The binder, a nanobody, covers a largely hydrophobic surface of helix and strand on the CRISPR associated protein Cas6 C-terminal domain-containing protein of Megamonas funiformis. All structures and binding outcomes here are computed predictions, not measurements.

Target sequence: MPRKIIEFIYTLTPMIIKAENGYWKNCMSQEEFEQRFIINLTKKINNFKGDINDKDEINIEKFYSTIEFLNKTPVPMKYKNIKLLGDKVRLAVLDDEKSQEMAYLSLGVGLGEMNSRGAGFVNYRWL

Starting nanobody sequence: EVQLVESGGGLVQAGGSLRLSCVASGIIVEDSVMAWYRQPPGNERDWVATIVLRYIFYADSVKGRFTVSRDNAKNTLYLQMNSLEPEDTATYYCWDLFSGIWGQGTLVTVSS

The predicted pose of the binder on its target:
Amino acid sequence: MPRKIIEFIYTLTPMIIKAENGYWKNCMSQEEFEQRFIINLTKKINNFKGDINDKDEINIEKFYSTIEFLNKTPVPMKYKNIKLLGDKVRLAVLDDEKSQEMAYLSLGVGLGEMNSRGAGFVNYRWL
Amino acid sequence: EVQLVESGGGLVQAGGSLRLSCVASGIIVEDSVMAWYRQPPGNERDWVATIVLRYIFYADSVKGRFTVSRDNAKNTLYLQMNSLEPEDTATYYCWDLFSGIWGQGTLVTVSS
């Protein structure tokens, strides 16, 4: 049965990538920021319980062609007594099988850090 | 029309086990992103577990005690709950991300 092809995923709640100075633009390039959340998603996949016999190829390749930042300024998210700063993004997802797997996983676990506290939840648009 | 129907809830003593079922129609469970949530009495719904493709993710509070599985031939999602504690008392819901549909819920009561 054909799976639905995800064209876009976009954040509903701010995506958090923790940075030394509170917000990533103060200390990292956009390329570095993108690598960080792709690595974060890959780590989530590698930590699941299940039958993964093909762990020889950890795919850290970019699963999207473009990233669009929808926020002009950092988006605050309160967590206990701290204020975390995040972003709202939209990703144009590539249509190959591996990219679609990464997109599906992001729908299930979210993007970035602090997903268990509500950060980085995403929605989608189909072809 | 998407429909999710949970069953298997009931009263159980602490340390006991229950298996919940979520029978789906209008979607294919294997191809969807699905989750279990629970709502303790007087509280908001809490995430329990998510299944997407071959991957299953659990909340820390249930990890090692709860197991999600599915039977693709029956289009059914399961939640096996072991070593139940009174804090697990809640109405349990299954949820499908693509349709946004919730089941009606099934009540689990864990007595001490």
């Amino acid at each position: 049965m054909p799976r639905k092809i995800i064209e876009f995923i976009y954040t509903l709640t701010p995506m958090i990538i923790k940075a030394e100075n509170g917000y990533w633009k103060n200390c990292m390039s956009q390329e570095e920021f993108e690598q960080r959340f792709i690595i974060n998603l890959t780590k989530k996949i590698n930590n699941f319980k299940g039958d993964i016999n093909d762990k020889d190829e950890i795919n850290i390749e970019k699963f999207y062609s473009t990233i669009e930042f929808l926020n002009k300024t950092p988006v605050p998210m309160k967590y206990k007594n701290i204020k975390l700063l995040g972003d709202k993004v939209r990703l144009a997802v590539l249509d190959d099988e591996k990219s679609q797997e990464m997109a599906y996983l992001s729908l299930g676990v979210g993007l970035g850090e602090m997903n268990s506290r509500g950060a980085g939840f995403v929605n989608y648009r189909w072809l | 029309e998407v429909q999710l129907v949970e069953s298997g809830g009931g009263l159980v003593q602490a340390g006991g086990s229950l298996r919940l079922s979520c029978v789906a129609s209008g979607i294919i469970v294997e191809d969807s992103v699905m989750a279990w949530y629970r709502q303790p009495p007087g509280n908001e719904r809490d995430w329990v577990a998510t299944i997407v493709l071959r991957y299953i993710f659990y909340a820390d509070s249930v990890k090692g005690r709860f197991t999600v599985s599915r039977d693709n031939a029956k289009n059914t999602l399961y939640l096996q709950m072991n070593s139940l504690e009174p804090e697990d008392t809640a109405t349990y819901y299954c949820w499908d991300l693509f349709s946004g549909i919730w089941g009606q819920g099934t009540l689990v009561t864990v007595s001490s």

Numbering is sequential along each chain and follows no antibody scheme. In the starting design, the first baseline, CDR2 lies against target helix residues including F48, E101, Y104 and L105, while CDR3 reaches target strand residues Y124 and W126.

Relative to this baseline, L53->K in CDR2 sharply lowers predicted affinity. The leucine rests against target E101 and Y104, and the variant has no reliable bound structure. Lysine could in principle pair with the glutamate, but nonpolar contact appears to matter more here.

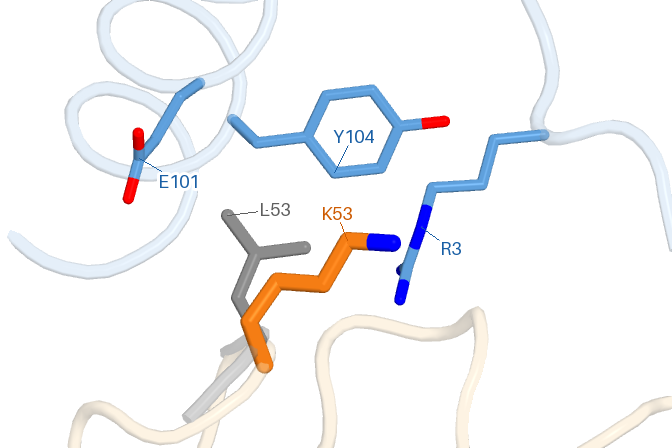
L53->K overlaid on the baseline pose, with the old side chain gray, the new one orange, and target R3, E101 and Y104 blue. Throughout, dashed lines are the polar contacts of just the one model drawn; a bond that most other predictions lack is treated as absent in the text.

With F57->G in CDR2, the binder is expected to bind about as before, and the baseline is kept. The ring covers target F48, L105 and V109, whereas glycine only grazes F48. Binder Y55 loses target I45, but binder V52 gains target F48, which may partly compensate.

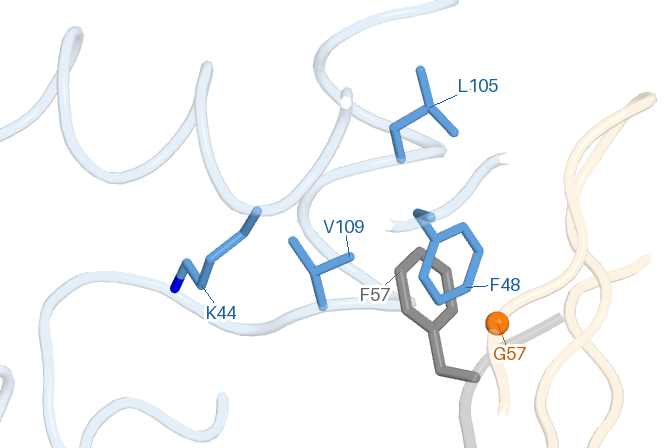
F57->G beside target F48, L105 and V109.

The L53->F/R54->H/Y55->A variant is predicted to bind far more weakly. It replaces three CDR2 residues around target E101, including the salt-bridging arginine and the hydrogen-bonding tyrosine. No dependable pose emerges, and the loss cannot be assigned to one mutation.

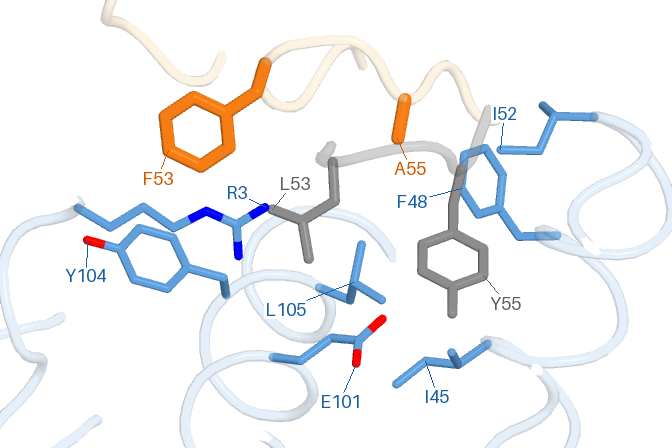
L53->F/Y55->A near target I45, E101, Y104 and L105.

Modelling suggests that V52->Y/Y55->L/F98->V severely hinders recognition of the target. In the baseline, both CDR2 residues touch target L105, and F98 in CDR3 lies among target Y104, L107, Y124 and W126. With both loops altered, the binder cannot be placed with confidence.

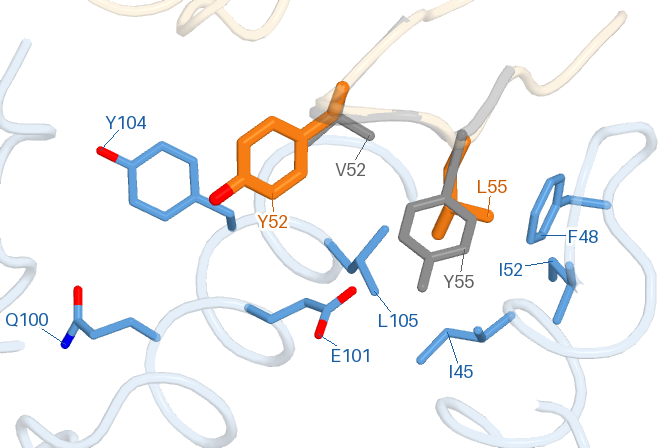
V52->Y/Y55->L overlaid on the baseline pose, with target E101, Y104 and L105.

In silico, the affinity of the single Y55->L variant declines from the baseline. The tyrosine contacts target I45 and L105 and hydrogen-bonds to E101. Leucine is hydrophobic but lacks the ring and hydroxyl, a plausible cause, although the variant's pose is uncertain.

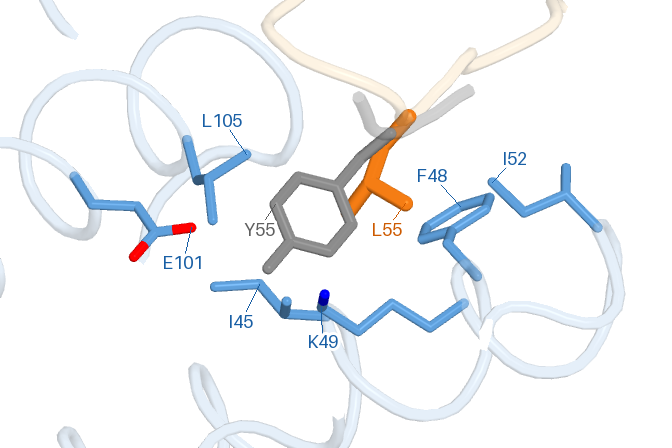
Y55->L near target I45, E101 and L105.

Against the baseline, T50->S/Y55->D/L97->I greatly lowers predicted affinity and leaves no credible pose. Binder T50 originally meets target G108, and binder L97 meets target L107 and Y124. Aspartate at binder position 55 might repel target E101, but its effect is not isolated.

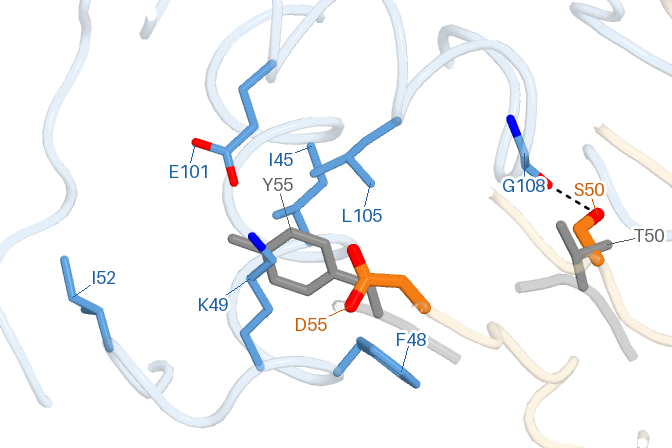
T50->S/Y55->D near target E101, L105 and G108.

With V52->Y alone, the binder is expected to bind much less avidly. This CDR2 valine fits against target Y104 and L105. The variant's placement is unresolved, but a tyrosine ring is probably too large for a position so close to the helix.

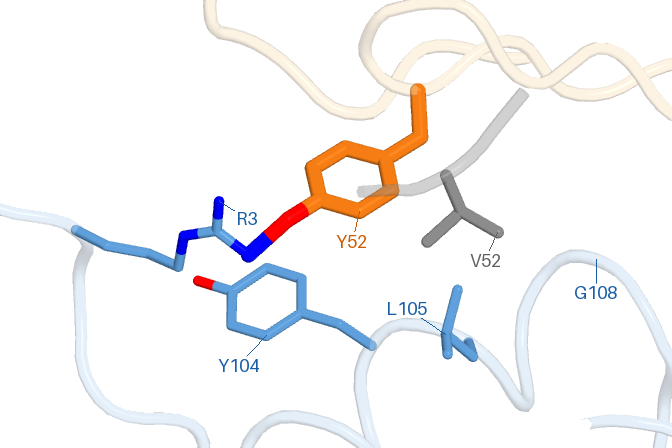
V52->Y beside target Y104, L105 and G108.

The V33->I/I56->M/F98->H variant is predicted to bind far more strongly and becomes the baseline. In CDR1, isoleucine settles against target Y104 and L107, which valine only brushes. In CDR2, M56 forms a backbone hydrogen bond with target G50, where I56 only skims target F48. In CDR3, histidine gives up target Y104 and L107, retains Y124 and W126, and adds hydrogen bonds to N123.

Elsewhere, binder W47 and Y58 engage target F48, and binder F57 reaches target K49. The salt bridge from binder D31 to target R3 is lost, as is some helix contact by binder V52 and Y55. The gain belongs to the three mutations as a set.

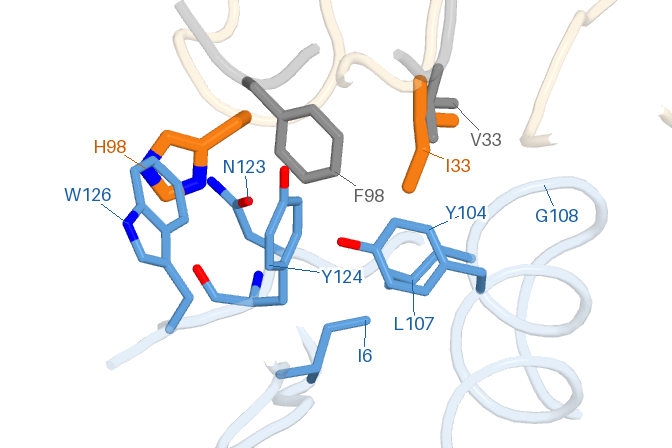
V33->I/F98->H with target Y104, L107, N123, Y124 and W126.

Modelling suggests that T50->H/F57->L/L97->R strongly hinders recognition. In the baseline, F57 spans target I45, F48, K49, L105 and V109, and binder L97 adjoins target L107, N123 and Y124. Added bulk and charge may suit this mostly nonpolar surface poorly, but no trustworthy pose shows which mutation matters.

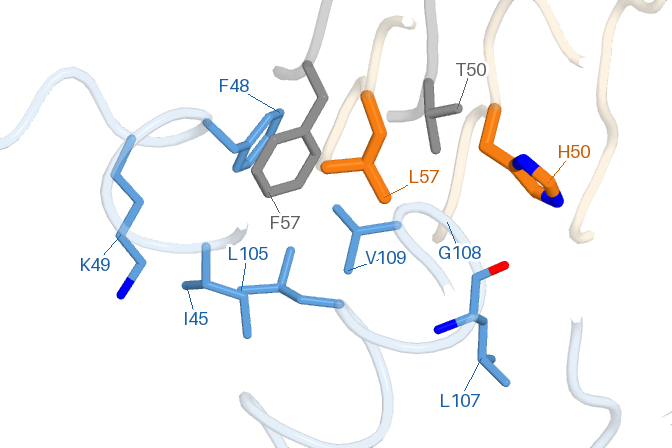
T50->H/F57->L near target F48, L105, G108 and V109.

The computed affinity of the Y58->W variant improves on the baseline, and this CDR2 mutation is carried forward. Both residues make a backbone hydrogen bond with target F48 and lie against G50. The benefit may be indirect: binder I33 gains target Y124, binder D31 gains target R3, and binder L53 exchanges target R3 for P2.

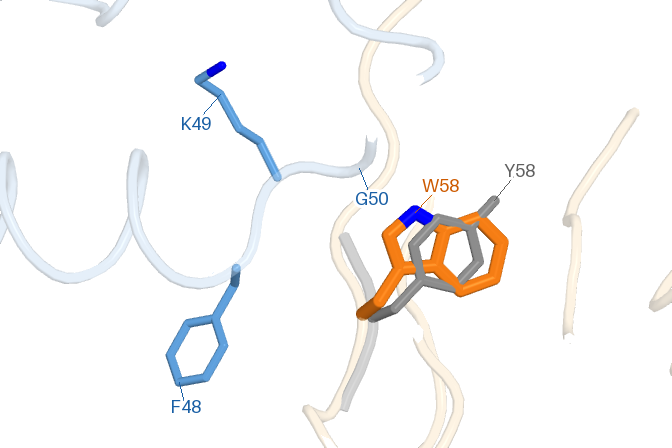
Y58->W beside target F48, K49 and G50.

Relative to the new baseline, F57->Y sharply lowers predicted affinity. The phenylalanine sits among target I45, F48, K49, L105, G108 and V109, and the variant has no reliable pose. Since glycine is tolerated in the starting design, the likely problem is burying an extra hydroxyl rather than losing ring contacts.

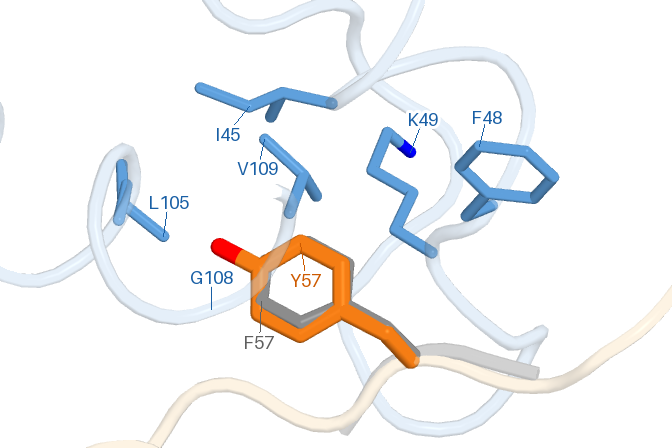
F57->Y overlaid on the baseline pose, with target I45, F48, L105 and V109.

With L53->T/R54->L/F57->L, the binder is expected to bind far less avidly. These mutations shorten the side chain facing target P2 and Y104, remove the charge paired with target E101, and replace the ring beside target F48. The bound arrangement is uncertain, and any of the three could contribute.

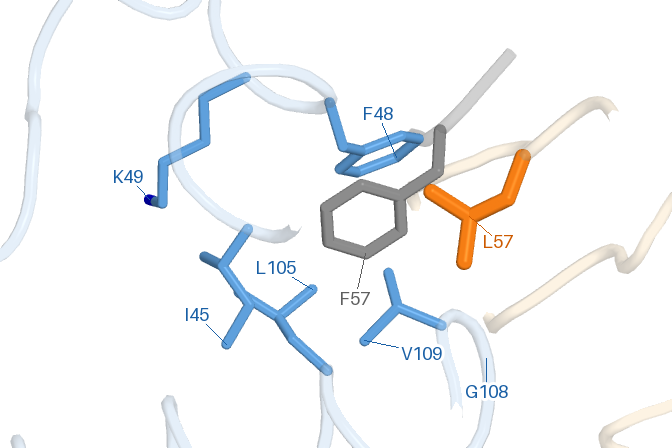
F57->L among target I45, F48, L105 and V109.

The W58->T variant is predicted to bind much more weakly. Threonine makes no persistent contact, losing both the backbone bond to target F48 and the contact with G50. Binder L53, Y55 and H98 also lose interactions, suggesting that an aromatic side chain here steadies the wider interface.

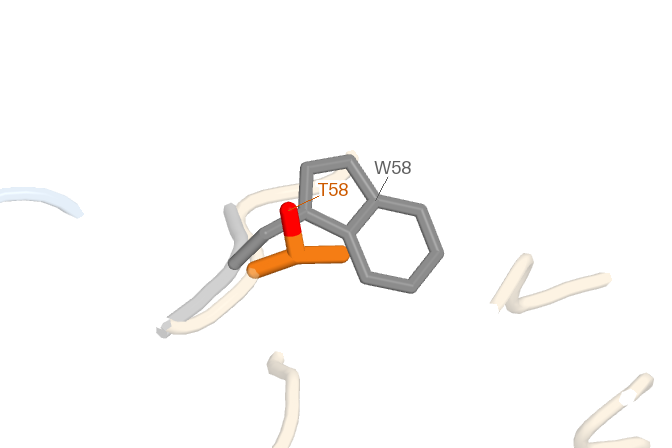
W58->T with the baseline binder overlaid on the variant's pose and no target residue near enough to draw.

Modelling suggests that M56->I enhances recognition, and this return to the starting residue joins the baseline. Methionine's backbone bond with target G50 gives way to marginal contact with target F48 and K49, and binder W58 also loses target G50. The contacts do not explain the improvement.

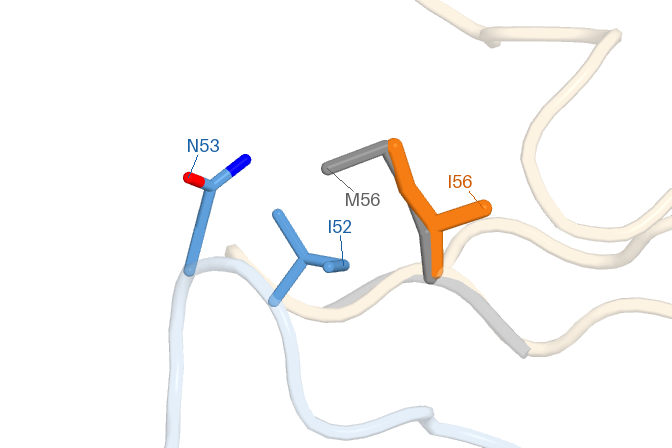
M56->I beside target I52 and N53.

In silico, the affinity of the V52->F variant falls far below the baseline. The valine contacts target Y104, and phenylalanine yields no dependable pose. Tyrosine behaves similarly, which points to ring bulk rather than the hydroxyl.

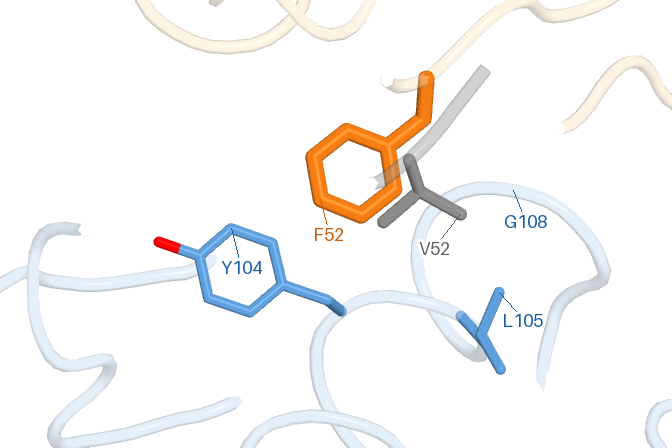
V52->F near target Y104, L105 and G108.

Against the same baseline, V52->L greatly lowers predicted affinity, leaving the pose unresolved. Leucine is only one carbon larger than valine and branches farther from the backbone, so the space beside target Y104 appears selective for size or shape.

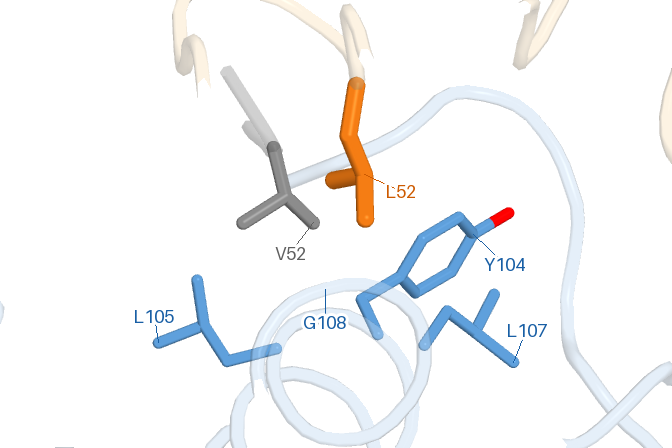
V52->L near target Y104, L105, L107 and G108.

With L97->F in CDR3, the binder is expected to bind much less avidly. The ring keeps target Y124 but trades L107 and N123 for L111. Binder H98 loses hydrogen bonds to target N123 and Y124, and binder W47 loses target F48, as though the larger residue shifts the binder's seating.

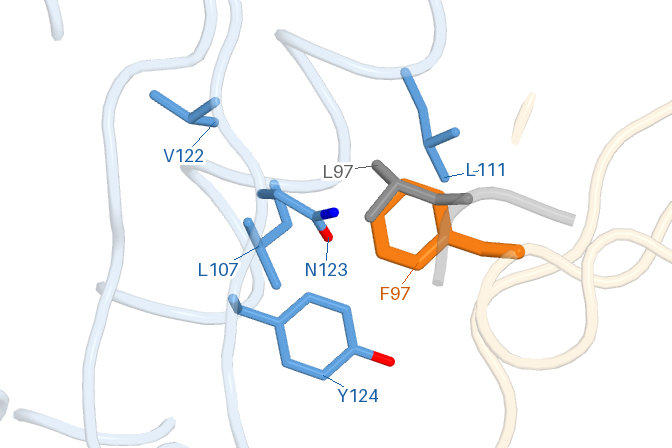
L97->F with target L107, L111, N123 and Y124.

The Y55->I variant is predicted to bind more weakly. Tyrosine touches target I58, E101 and L105 and hydrogen-bonds to E101, whereas isoleucine retains only L105. Binder I33 also loses target Y124. As with leucine, hydrophobicity alone seems not to replace the tyrosine's reach and hydroxyl.

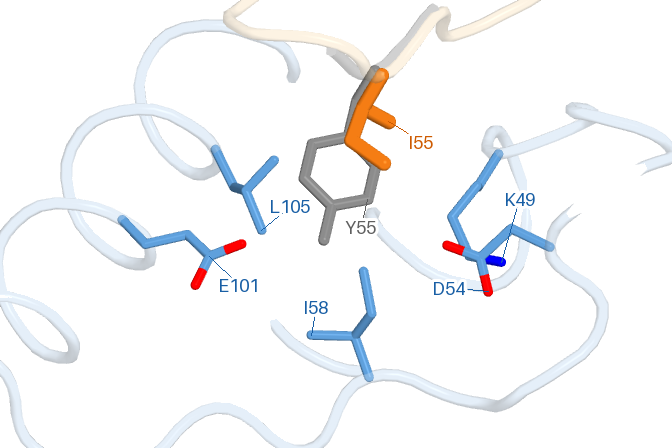
Y55->I near target I58, E101 and L105.

The best design overall carries V33->I/Y58->W/F98->H. It has a confidently modelled interface and is predicted to bind far more strongly than the starting nanobody.

Final sequence: EVQLVESGGGLVQAGGSLRLSCVASGIIVEDSIMAWYRQPPGNERDWVATIVLRYIFWADSVKGRFTVSRDNAKNTLYLQMNSLEPEDTATYYCWDLHSGIWGQGTLVTVSS

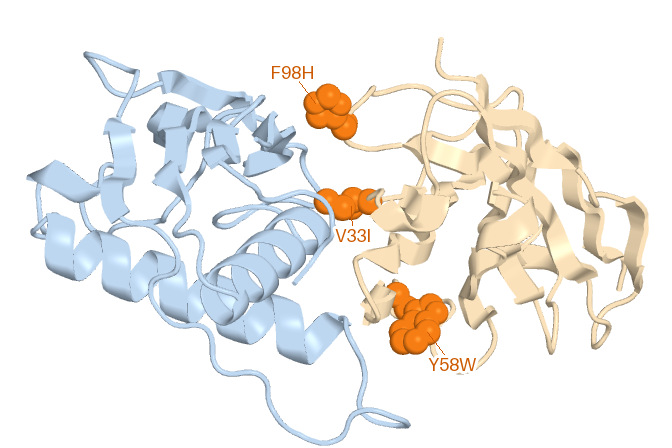
The final complex, with the target pale blue, the binder pale orange and the side chains that differ from the start as orange spheres.

The predictions favor a binder whose CDR2 fits closely over the target helices. Compact V52 and nonpolar L53 meet target Y104, while binder R54 and Y55 offer target E101 a salt bridge and a hydrogen bond, although R54 is never varied alone. Binder F57 covers the hydrophobic patch around target F48 and L105, though its ring is dispensable in the starting design. Binder position 58 favors an aromatic residue, tryptophan over tyrosine, and position 56 favors isoleucine over methionine. Outside CDR2, the favored set is I33 against target Y104 and L107, with binder L97 and H98 along the target strand at N123 and Y124; the separate contributions of I33 and H98 are unknown.

The predictions disfavor larger side chains at binder positions 52 and 97, lysine at 53, aliphatic replacements at 55, an added hydroxyl at 57 and threonine at 58.